Q: An alanine at the end of a helix sits amid the site on this target, a bacterial HTH ArsR-type domain-containing protein. An antibody Fv surrounds it.
Target: MPLRQRVVEDVARLFGVLAHPTRLRILTLLHAGEQDVSSLRDALGVPAANVSQHLALLRSRHVVTMRRQGTRIFYALRDPRVADVINRSLDILDDDVSQGRALHKAIELLRLRT
Starting antibody: VH: QVQLQESGPGLVKPSETLSLTCTVSGGSVSSLLYYWGWIRQPPGKGLEWIGSINSWGFTFYNPSLKSRVTISVDTSKNQFSLKMNSMTAADTAVYYCARLGNRWTPSRGRPSGWSFDYWGQGTLVTVSS VL: QSALTQPPSVSGAPGQRVAISCTGSSANSGTDIIAHWYQQLPRTAPKLLIYGNSNRPSGVPDRFSGSQSGTSASLVITGLQPEDEADYFCQSRVSSGIRDVFGTGTKVTVL

Predicted structure:
């Protein structure tokens, strides 16, 4: 069944795109809205040597889109729900760190309503 | 239900630094789904966005104020804060904190854009000698 | 300073229809506006009324509606009520950068 197997592989490829600290930070910045490369480099606060390589990868995997306006190039999330994936991952990590059941329960109930 | 409450001094001397804190309850500042913003309103006038921050410290400022504004977040206290340097009489205003969200629009299959869905009650800050 | 222009005031009798425009500057051209609307009752904080041009949060009456065309958005109040007397602000994000802008504001008076 090529289609069913391809869907699973596509999901795995998406997680592979997310599996890098710089790409997670880029995606979280783009969650706020589209930004040009210089704005992303400034906000990341790191040498920008590989920021363009990460953006190229994100674009090639269709996680971000690119548009040109004059001499500036802007990137945006193709689907902002990628931020939900990142946020859910933080929920999992928060459960591992949390010591109190009441706090854990309250966070869970709040998340389920979204 | 998410609630936001501003706290800080109501009176600031000219040239001094304003420091305000927003305490969030019924929700978490730690969530990456939201930004947390500061907005001000001079008496009898319109609304002006100051800046916004998320839980990872990614921060965006109104360009006209950026040189003298710092917004910070403290996830352990579920708070975020505003510092504004070099206050003048023109900075007299009600200061609001608010949550910035970007909801999905099912009918269009695209995001609705970033809007301020929960606001604090506001705190008047007067700049006077 | 705002790049979103609104009429300073509009008025109507109870039961009537009023409309408020929110127009972006030419510096924002090239993309359609995504506008959000806020109601501010006297001496209170603003309250989200419409988001994403046309969506009502829970608890907002259906007599409030929003639409957009190009760089302009509109808020319409039908069946105008005395409690609708307030200031109304639009808000949008301008092109490039992450910069939120509020409109100049409109006072709605119920006659």
């Amino acid at each position: 069944m090529p289609l069913r197997q391809r869907v699973v592989e596509d999901v795995a490829r998406l997680f592979g795109v997310l599996a890098h600290p710089t790409r997670l930070r880029i995606l979280t910045l783009l969650h706020a809205g589209e930004q040009d490369v210089s704005s992303l480099r400034d906000a990341l606060g790191v040498p920008a040597a590989n920021v363009s390589q990460h953006l190229a990868l994100l674009r090639s995997r269709h996680v971000v889109t690119m548009r040109r306006q004059g001499t500036r190039i802007f990137y945006a999330l193709r689907d902002p729900r990628v931020a939900d994936v990142i946020n859910r991952s933080l929920d999992i990590l928060d459960d591992d760190v949390s010591q109190g059941r009441a706090l854990h329960k309250a966070i869970e109930l709040l998340r389920l309503r979204t | 239900q998410v609630q936001l409450q501003e706290s800080g001094p109501g009176l600031v001397k000219p040239s001094e630094t304003l420091s305000l804190t927003c305490t969030v309850s019924g929700g978490s500042v730690s969530s990456l789904l939201y930004y947390w913003g500061w907005i001000r309103q001079p008496p009898g006038k319109g609304l002006e966005w100051i800046g916004s921050i998320n839980s990872w410290g990614f921060t965006f400022y109104n360009p006209s104020l950026k040189s003298r504004v710092t917004i910070s977040v403290d996830t352990s206290k579920n708070q975020f804060s505003l510092k504004m340097n070099s206050m003048t009489a023109a900075d007299t205003a009600v200061y609001y904190c608010a949550r910035l969200g970007n909801r999905w629009t099912p009918s269009r299959g695209r995001p609705s854009g970033w809007s301020f869905d929960y606001w604090g009650q506001g705190t008047l800050v007067t700049v006077s000698s | 300073q705002s790049a979103l222009t609104q009429p300073p005031s509009v008025s109507g009798a109870p039961g009537q229809r009023v409309a408020i425009s929110c127009t972006g500057s030419s510096a924002n051209s090239g993309t359609d506006i995504i506008a959000h609307w806020y109601q501010q009752l006297p001496r209170t904080a603003p309250k989200l009324l419409i988001y994403g041009n046309s969506n009502r949060p829970s608890g907002v009456p259906d007599r409030f509606s929003g639409s957009q065309s190009g760089t302009s958005a509109s808020l319409v109040i039908t069946g105008l009520q005395p409690e609708d007397e307030a200031d109304y602000f639009c808000q949008s994000r301008v092109s490039s950068g992450i910069r939120d802008v509020f409109g100049t504001g409109t006072k709605v008076t119920v006659l």
How are mutations judged?

A: Every structure and outcome here is computed, not measured. Each variant is built on the current lead and compared with it. Numbering is sequential along each chain, and residues not marked heavy or light are the target's.

Q: What does heavy W114L with light S96G/G97A do?

A: Heavy Trp114 lies against His31 and that alanine, Ala32, hydrogen-bonding to their backbones. Light Ser96 touches Phe74, and light Gly97 grazes Glu34. Predicted affinity increases, making this the current lead. The pose shifts: the leucine keeps His31, the new glycine's backbone bonds to Asp36 and Ser39, and the new alanine barely makes contact. Glycine's flexibility may let CDR-L3 approach, though no mutation is isolated.

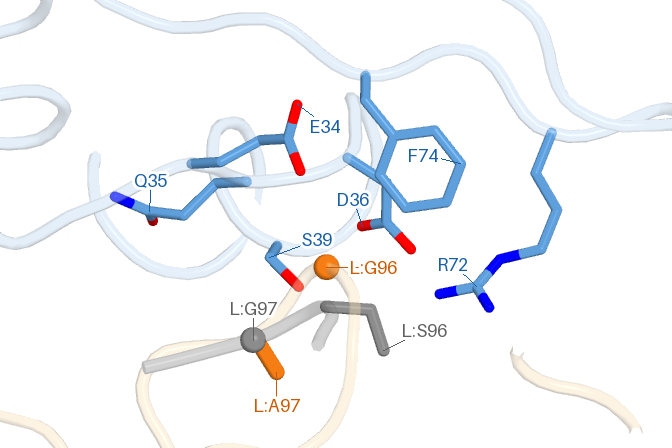
Light S96G/G97A near Asp36, Ser39 and Phe74, with old side chains gray, new ones orange and target residues blue. Dashes in these pictures mark polar contacts in a single prediction; some don't hold up in repeat predictions, and the text doesn't count them.

Q: And heavy S30A/R103K with light S95V?

A: Heavy Ser30 has no steady contact. Heavy Arg103 touches His31 and Pro80 and forms a salt bridge with Asp84, while light Ser95's backbone bonds to Arg72. Predicted binding is essentially unchanged, so the lead stays. The alanine brushes Asn87, the lysine disengages, and the valine keeps the bond and adds Phe74. Either the salt bridge matters little or gains offset it.

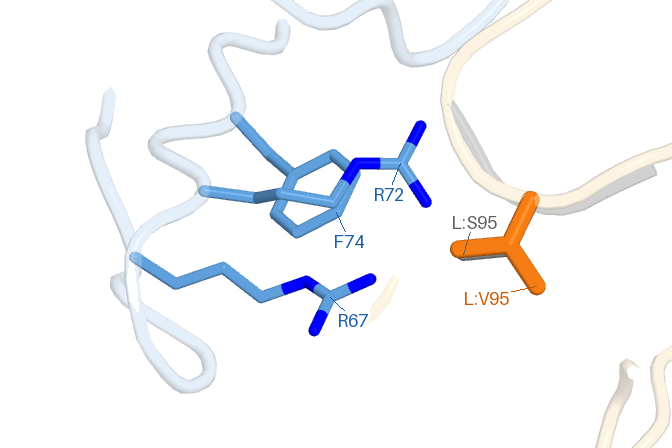
Light S95V beside Arg67, Arg72 and Phe74.

Q: What about heavy P111L with light S95Y/G96K?

A: Heavy Pro111 skims Ala76; light Ser95 and Gly96 make the backbone bonds just described. The combination is predicted to be very harmful. No reliable pose emerges, but larger side chains might crowd CDR-L3 away from Asp36.

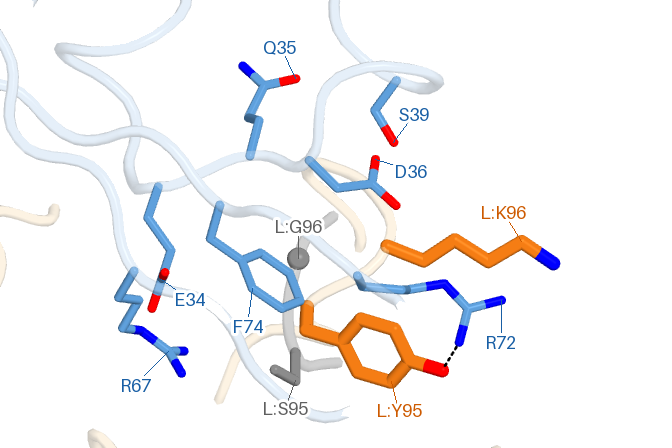
Light S95Y/G96K near Asp36, Ser39 and Arg72.

Q: How does heavy R110F with light I98V fare?

A: Heavy Arg110 has no stable partner, and light Ile98 covers Ala32, Gly33 and Gln35. Predicted affinity decreases. The phenylalanine reaches Ala76, Leu77 and Pro80, but the shorter valine misses Gly33, and light-chain bonds to Gln69 and Arg72 disappear. The new packing apparently fails to compensate.

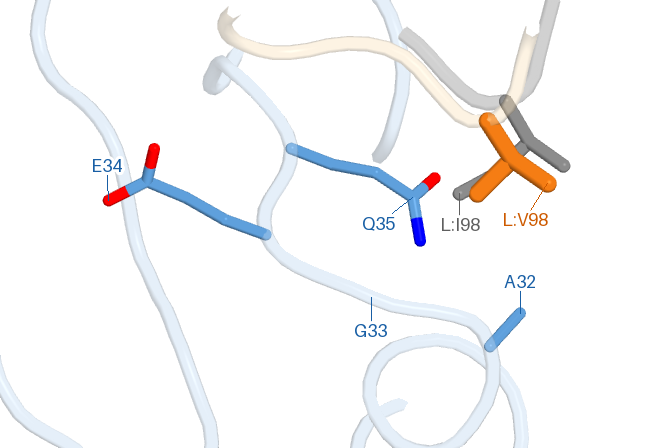
Light I98V against Ala32, Gly33 and Gln35.

Q: Suppose the mutations are heavy F58G and light S29V?

A: Heavy Phe58, in CDR-H2, rests on Arg25, Thr28, Leu29 and Leu44; light Ser29's backbone bonds to Gln69. Predicted binding is sharply reduced. The model cannot place the antibody confidently. Removing the ring probably uncovers a largely hydrophobic helical patch, although the valine may contribute.

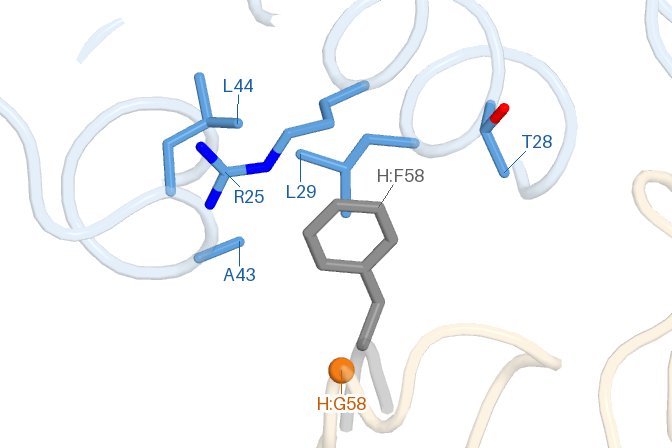
Heavy F58G, overlaid on the lead's pose, by Arg25, Leu29 and Leu44.

Q: What happens with heavy S28E/S30L?

A: Neither CDR-H1 serine holds the target steadily. The pair is computed to be strongly unfavorable. The leucine grazes Asp94, and the glutamate lands near that same acid, suggesting charge repulsion. Heavy Trp56 also loses Leu90, and heavy Phe58 loses Thr28.

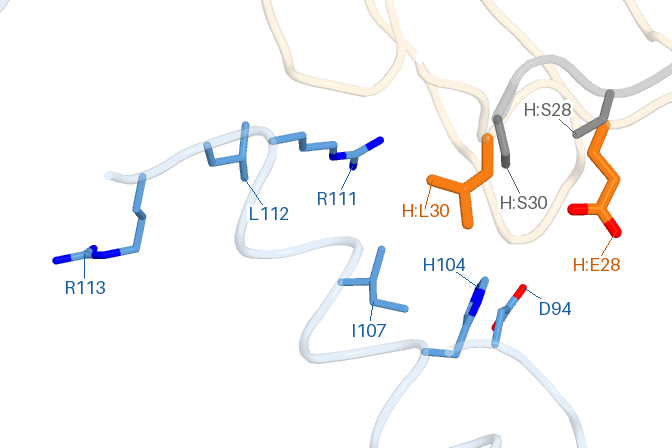
Heavy S28E/S30L near Asp94.

Q: And heavy S30I/F60I/L114I?

A: Heavy Ser30 is unengaged, heavy Phe60 leans on Leu29, and heavy Leu114 on His31. The modelled interface deteriorates badly. Without a dependable pose the cause is uncertain; isoleucine branches close to the backbone and may fit poorly where a ring or leucine sits.

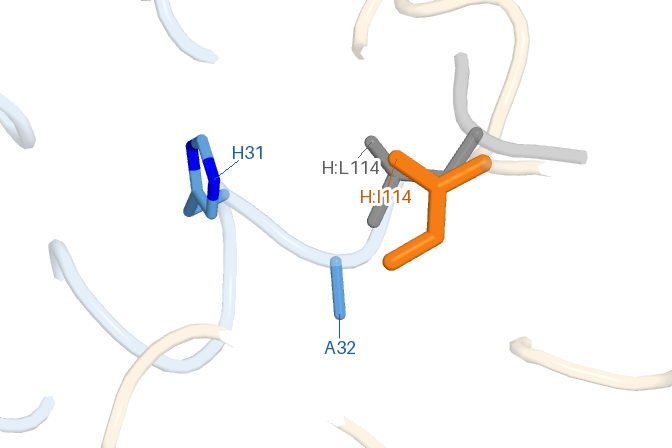
Heavy L114I beside His31 and Ala32.

Q: What comes of heavy S28W/S31L/R103S?

A: Heavy Ser28 lacks a partner, heavy Ser31 brushes Asn87, and heavy Arg103 engages His31, Pro80 and Asp84. Predicted affinity decreases steeply. No replacement makes steady contact, heavy Leu32 loses its bond to Asn87, and heavy Leu33 leaves Asp84. Since the lysine variant loses the salt bridge without net cost, a disturbed CDR-H1 seems the likelier cause.

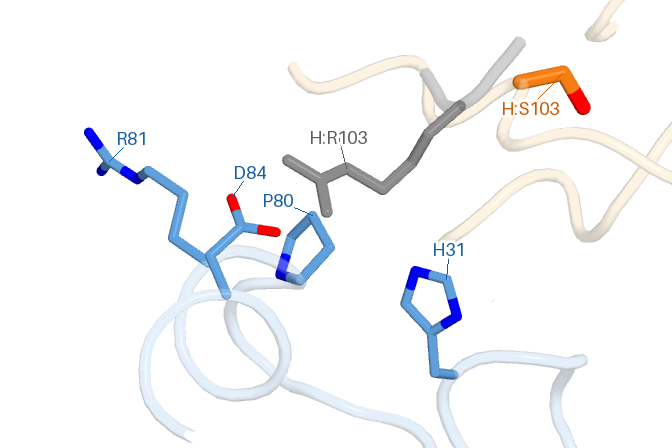
Heavy R103S near His31, Pro80 and Asp84.

Q: How about heavy S30G/L32E with light S95N?

A: Heavy Ser30 sits free, heavy Leu32 contacts Leu90 and Asn87, and light Ser95 bonds to Arg72. This set is predicted to be severely harmful. No convincing complex forms. Burying glutamate's charge against Leu90 is a plausible cost.

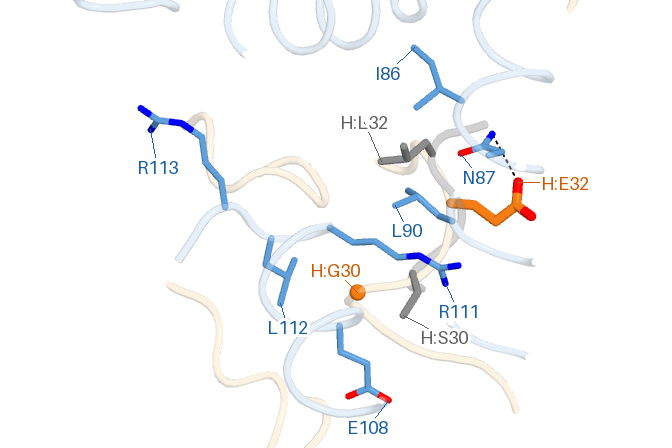
Heavy S30G/L32E near Ile86, Asn87 and Leu90.

Q: What does heavy F60D with light G96M/I98M give?

A: Heavy Phe60 meets Leu29, light Gly96 bonds to Asp36 and Ser39, and light Ile98 spans Ala32, Gly33 and Gln35. Predicted binding is greatly reduced. The pose is unresolved, but aspartate would suit Leu29 poorly, and methionine might obstruct the glycine's close approach.

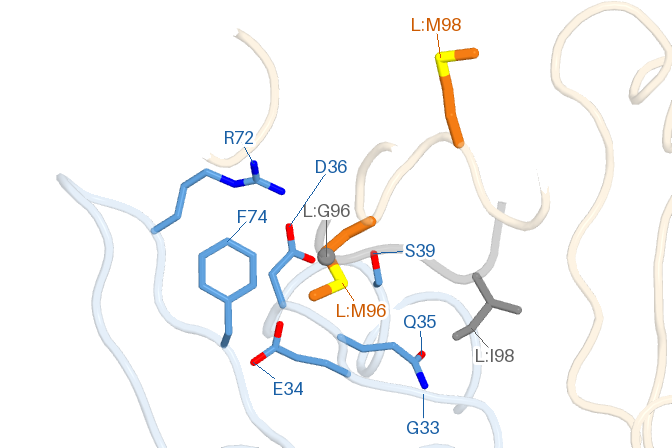
Light G96M/I98M, overlaid on the lead's pose, near Gln35, Asp36 and Ser39.

Q: And heavy Y35W/F60Y?

A: Heavy Tyr35 touches Ala32 and bonds to Thr28's backbone; heavy Phe60 lies on Leu29. The modelled interface improves, and this becomes the current lead. The tryptophan covers both Leu29 and Ala32. The new tyrosine keeps Leu29, reaches Ala43 and hydrogen-bonds to Gln35. Broader packing and an added hydroxyl likely outweigh lost bonds to Thr28 and Ser39, though the two mutations cannot be credited separately.

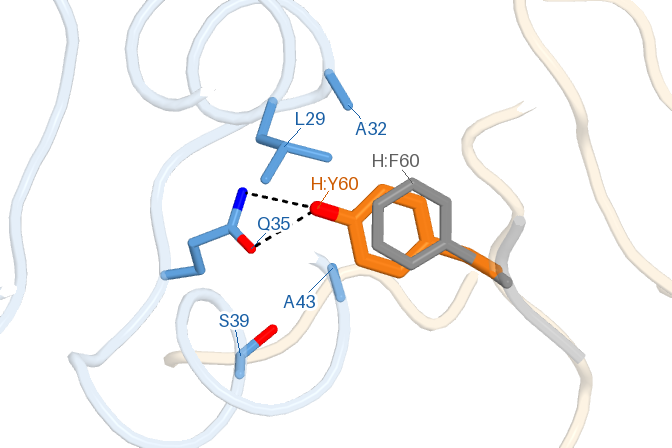
Heavy F60Y among Leu29, Gln35 and Ala43.

Q: What about heavy S55R/R110F?

A: Neither heavy Ser55 nor heavy Arg110 has a lasting contact. The change is computed to be unfavorable. The new arginine skims Leu90 and the phenylalanine finds Leu77 and Arg78, but heavy Trp56 loses Leu24, Arg25 and Ile86. Displacing that ring may cost more than peripheral packing returns. Both variants containing R110F fall behind, though neither isolates it.

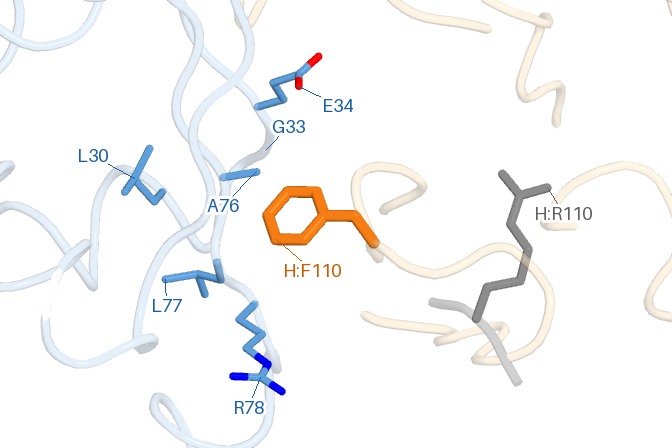
Heavy R110F near Leu77 and Arg78, with the lead overlaid on the variant's pose.

Q: How does heavy W56Y/W104V turn out?

A: Heavy Trp56 bridges two helices through Leu24, Arg25, Thr28, Ile86 and Leu90, while heavy Trp104 rests on Pro80. Predicted affinity decreases drastically. No trustworthy pose results. Tyrosine may be too small to span the helices, and valine too short for Pro80.

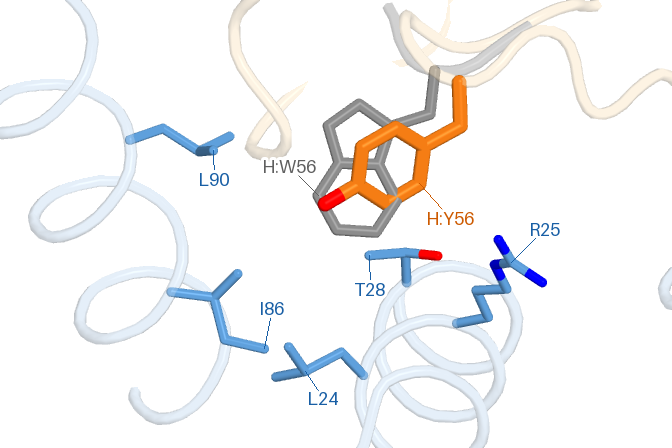
Heavy W56Y amid Leu24, Arg25, Thr28, Ile86 and Leu90.

Q: And heavy L114Q with light R93H?

A: Heavy Leu114 sits against His31 and Ala32, and light Arg93 bonds to Ala32's backbone. The modelled interface deteriorates markedly. The glutamine bonds to His31 and still touches Ala32; the histidine meets Gly33 and Glu34's backbone instead. Light Gly96 loses Asp36, light Ile98 loses Ala32, and heavy Tyr60 loses Ala43. The new hydrogen bonds seem a poor exchange for the original fit.

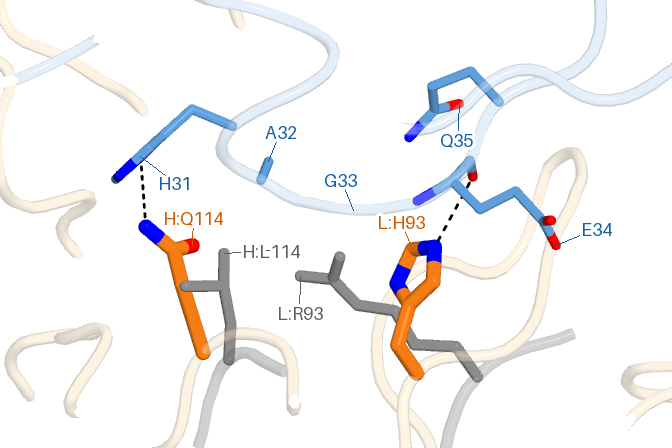
Heavy L114Q and light R93H around His31, Ala32 and Glu34.

Q: Which design comes out best?

A: The one carrying heavy Y35W/F60Y/W114L and light S96G/G97A. Its predicted binding is greatly improved over the start, with moderate confidence in the interface.
Its sequence: VH: QVQLQESGPGLVKPSETLSLTCTVSGGSVSSLLYWWGWIRQPPGKGLEWIGSINSWGFTYYNPSLKSRVTISVDTSKNQFSLKMNSMTAADTAVYYCARLGNRWTPSRGRPSGLSFDYWGQGTLVTVSS VL: QSALTQPPSVSGAPGQRVAISCTGSSANSGTDIIAHWYQQLPRTAPKLLIYGNSNRPSGVPDRFSGSQSGTSASLVITGLQPEDEADYFCQSRVSGAIRDVFGTGTKVTVL

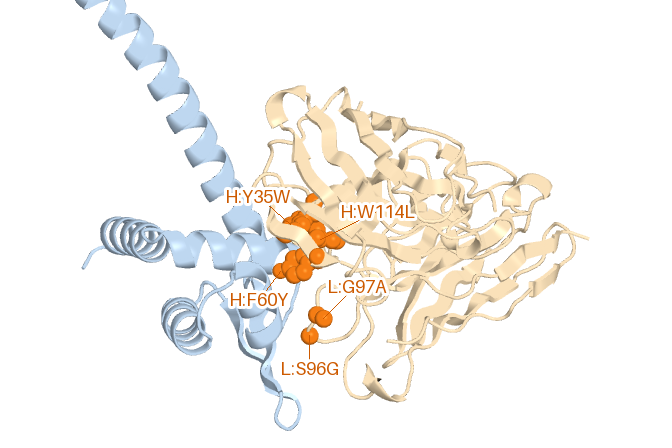
The final complex, target pale blue and antibody pale orange, with side chains that differ from the start as orange spheres.

Q: What does this target want from a binder?

A: The predictions favor aromatic coverage of the helix running from Leu24 to Ala32: heavy Trp56 bridging to Ile86 and Leu90, heavy Phe58 reaching Leu44, heavy Trp35 over Leu29 and Ala32, and heavy Tyr60 adding a bond to Gln35. They favor nonpolar heavy Leu32, Leu33 and Trp104 along the helix from Pro80 to Leu90, and heavy Leu114 at His31. Light Arg93 and Ile98 hold Ala32, while light Gly96 offers its backbone to Asp36.

They disfavor shrinking those rings, placing acids against Leu29 or Leu90 or near Asp94, enlarging light Gly96, and adding peripheral bulk at the expense of central contacts. Because the mutations come in groups, each single-position preference remains an inference.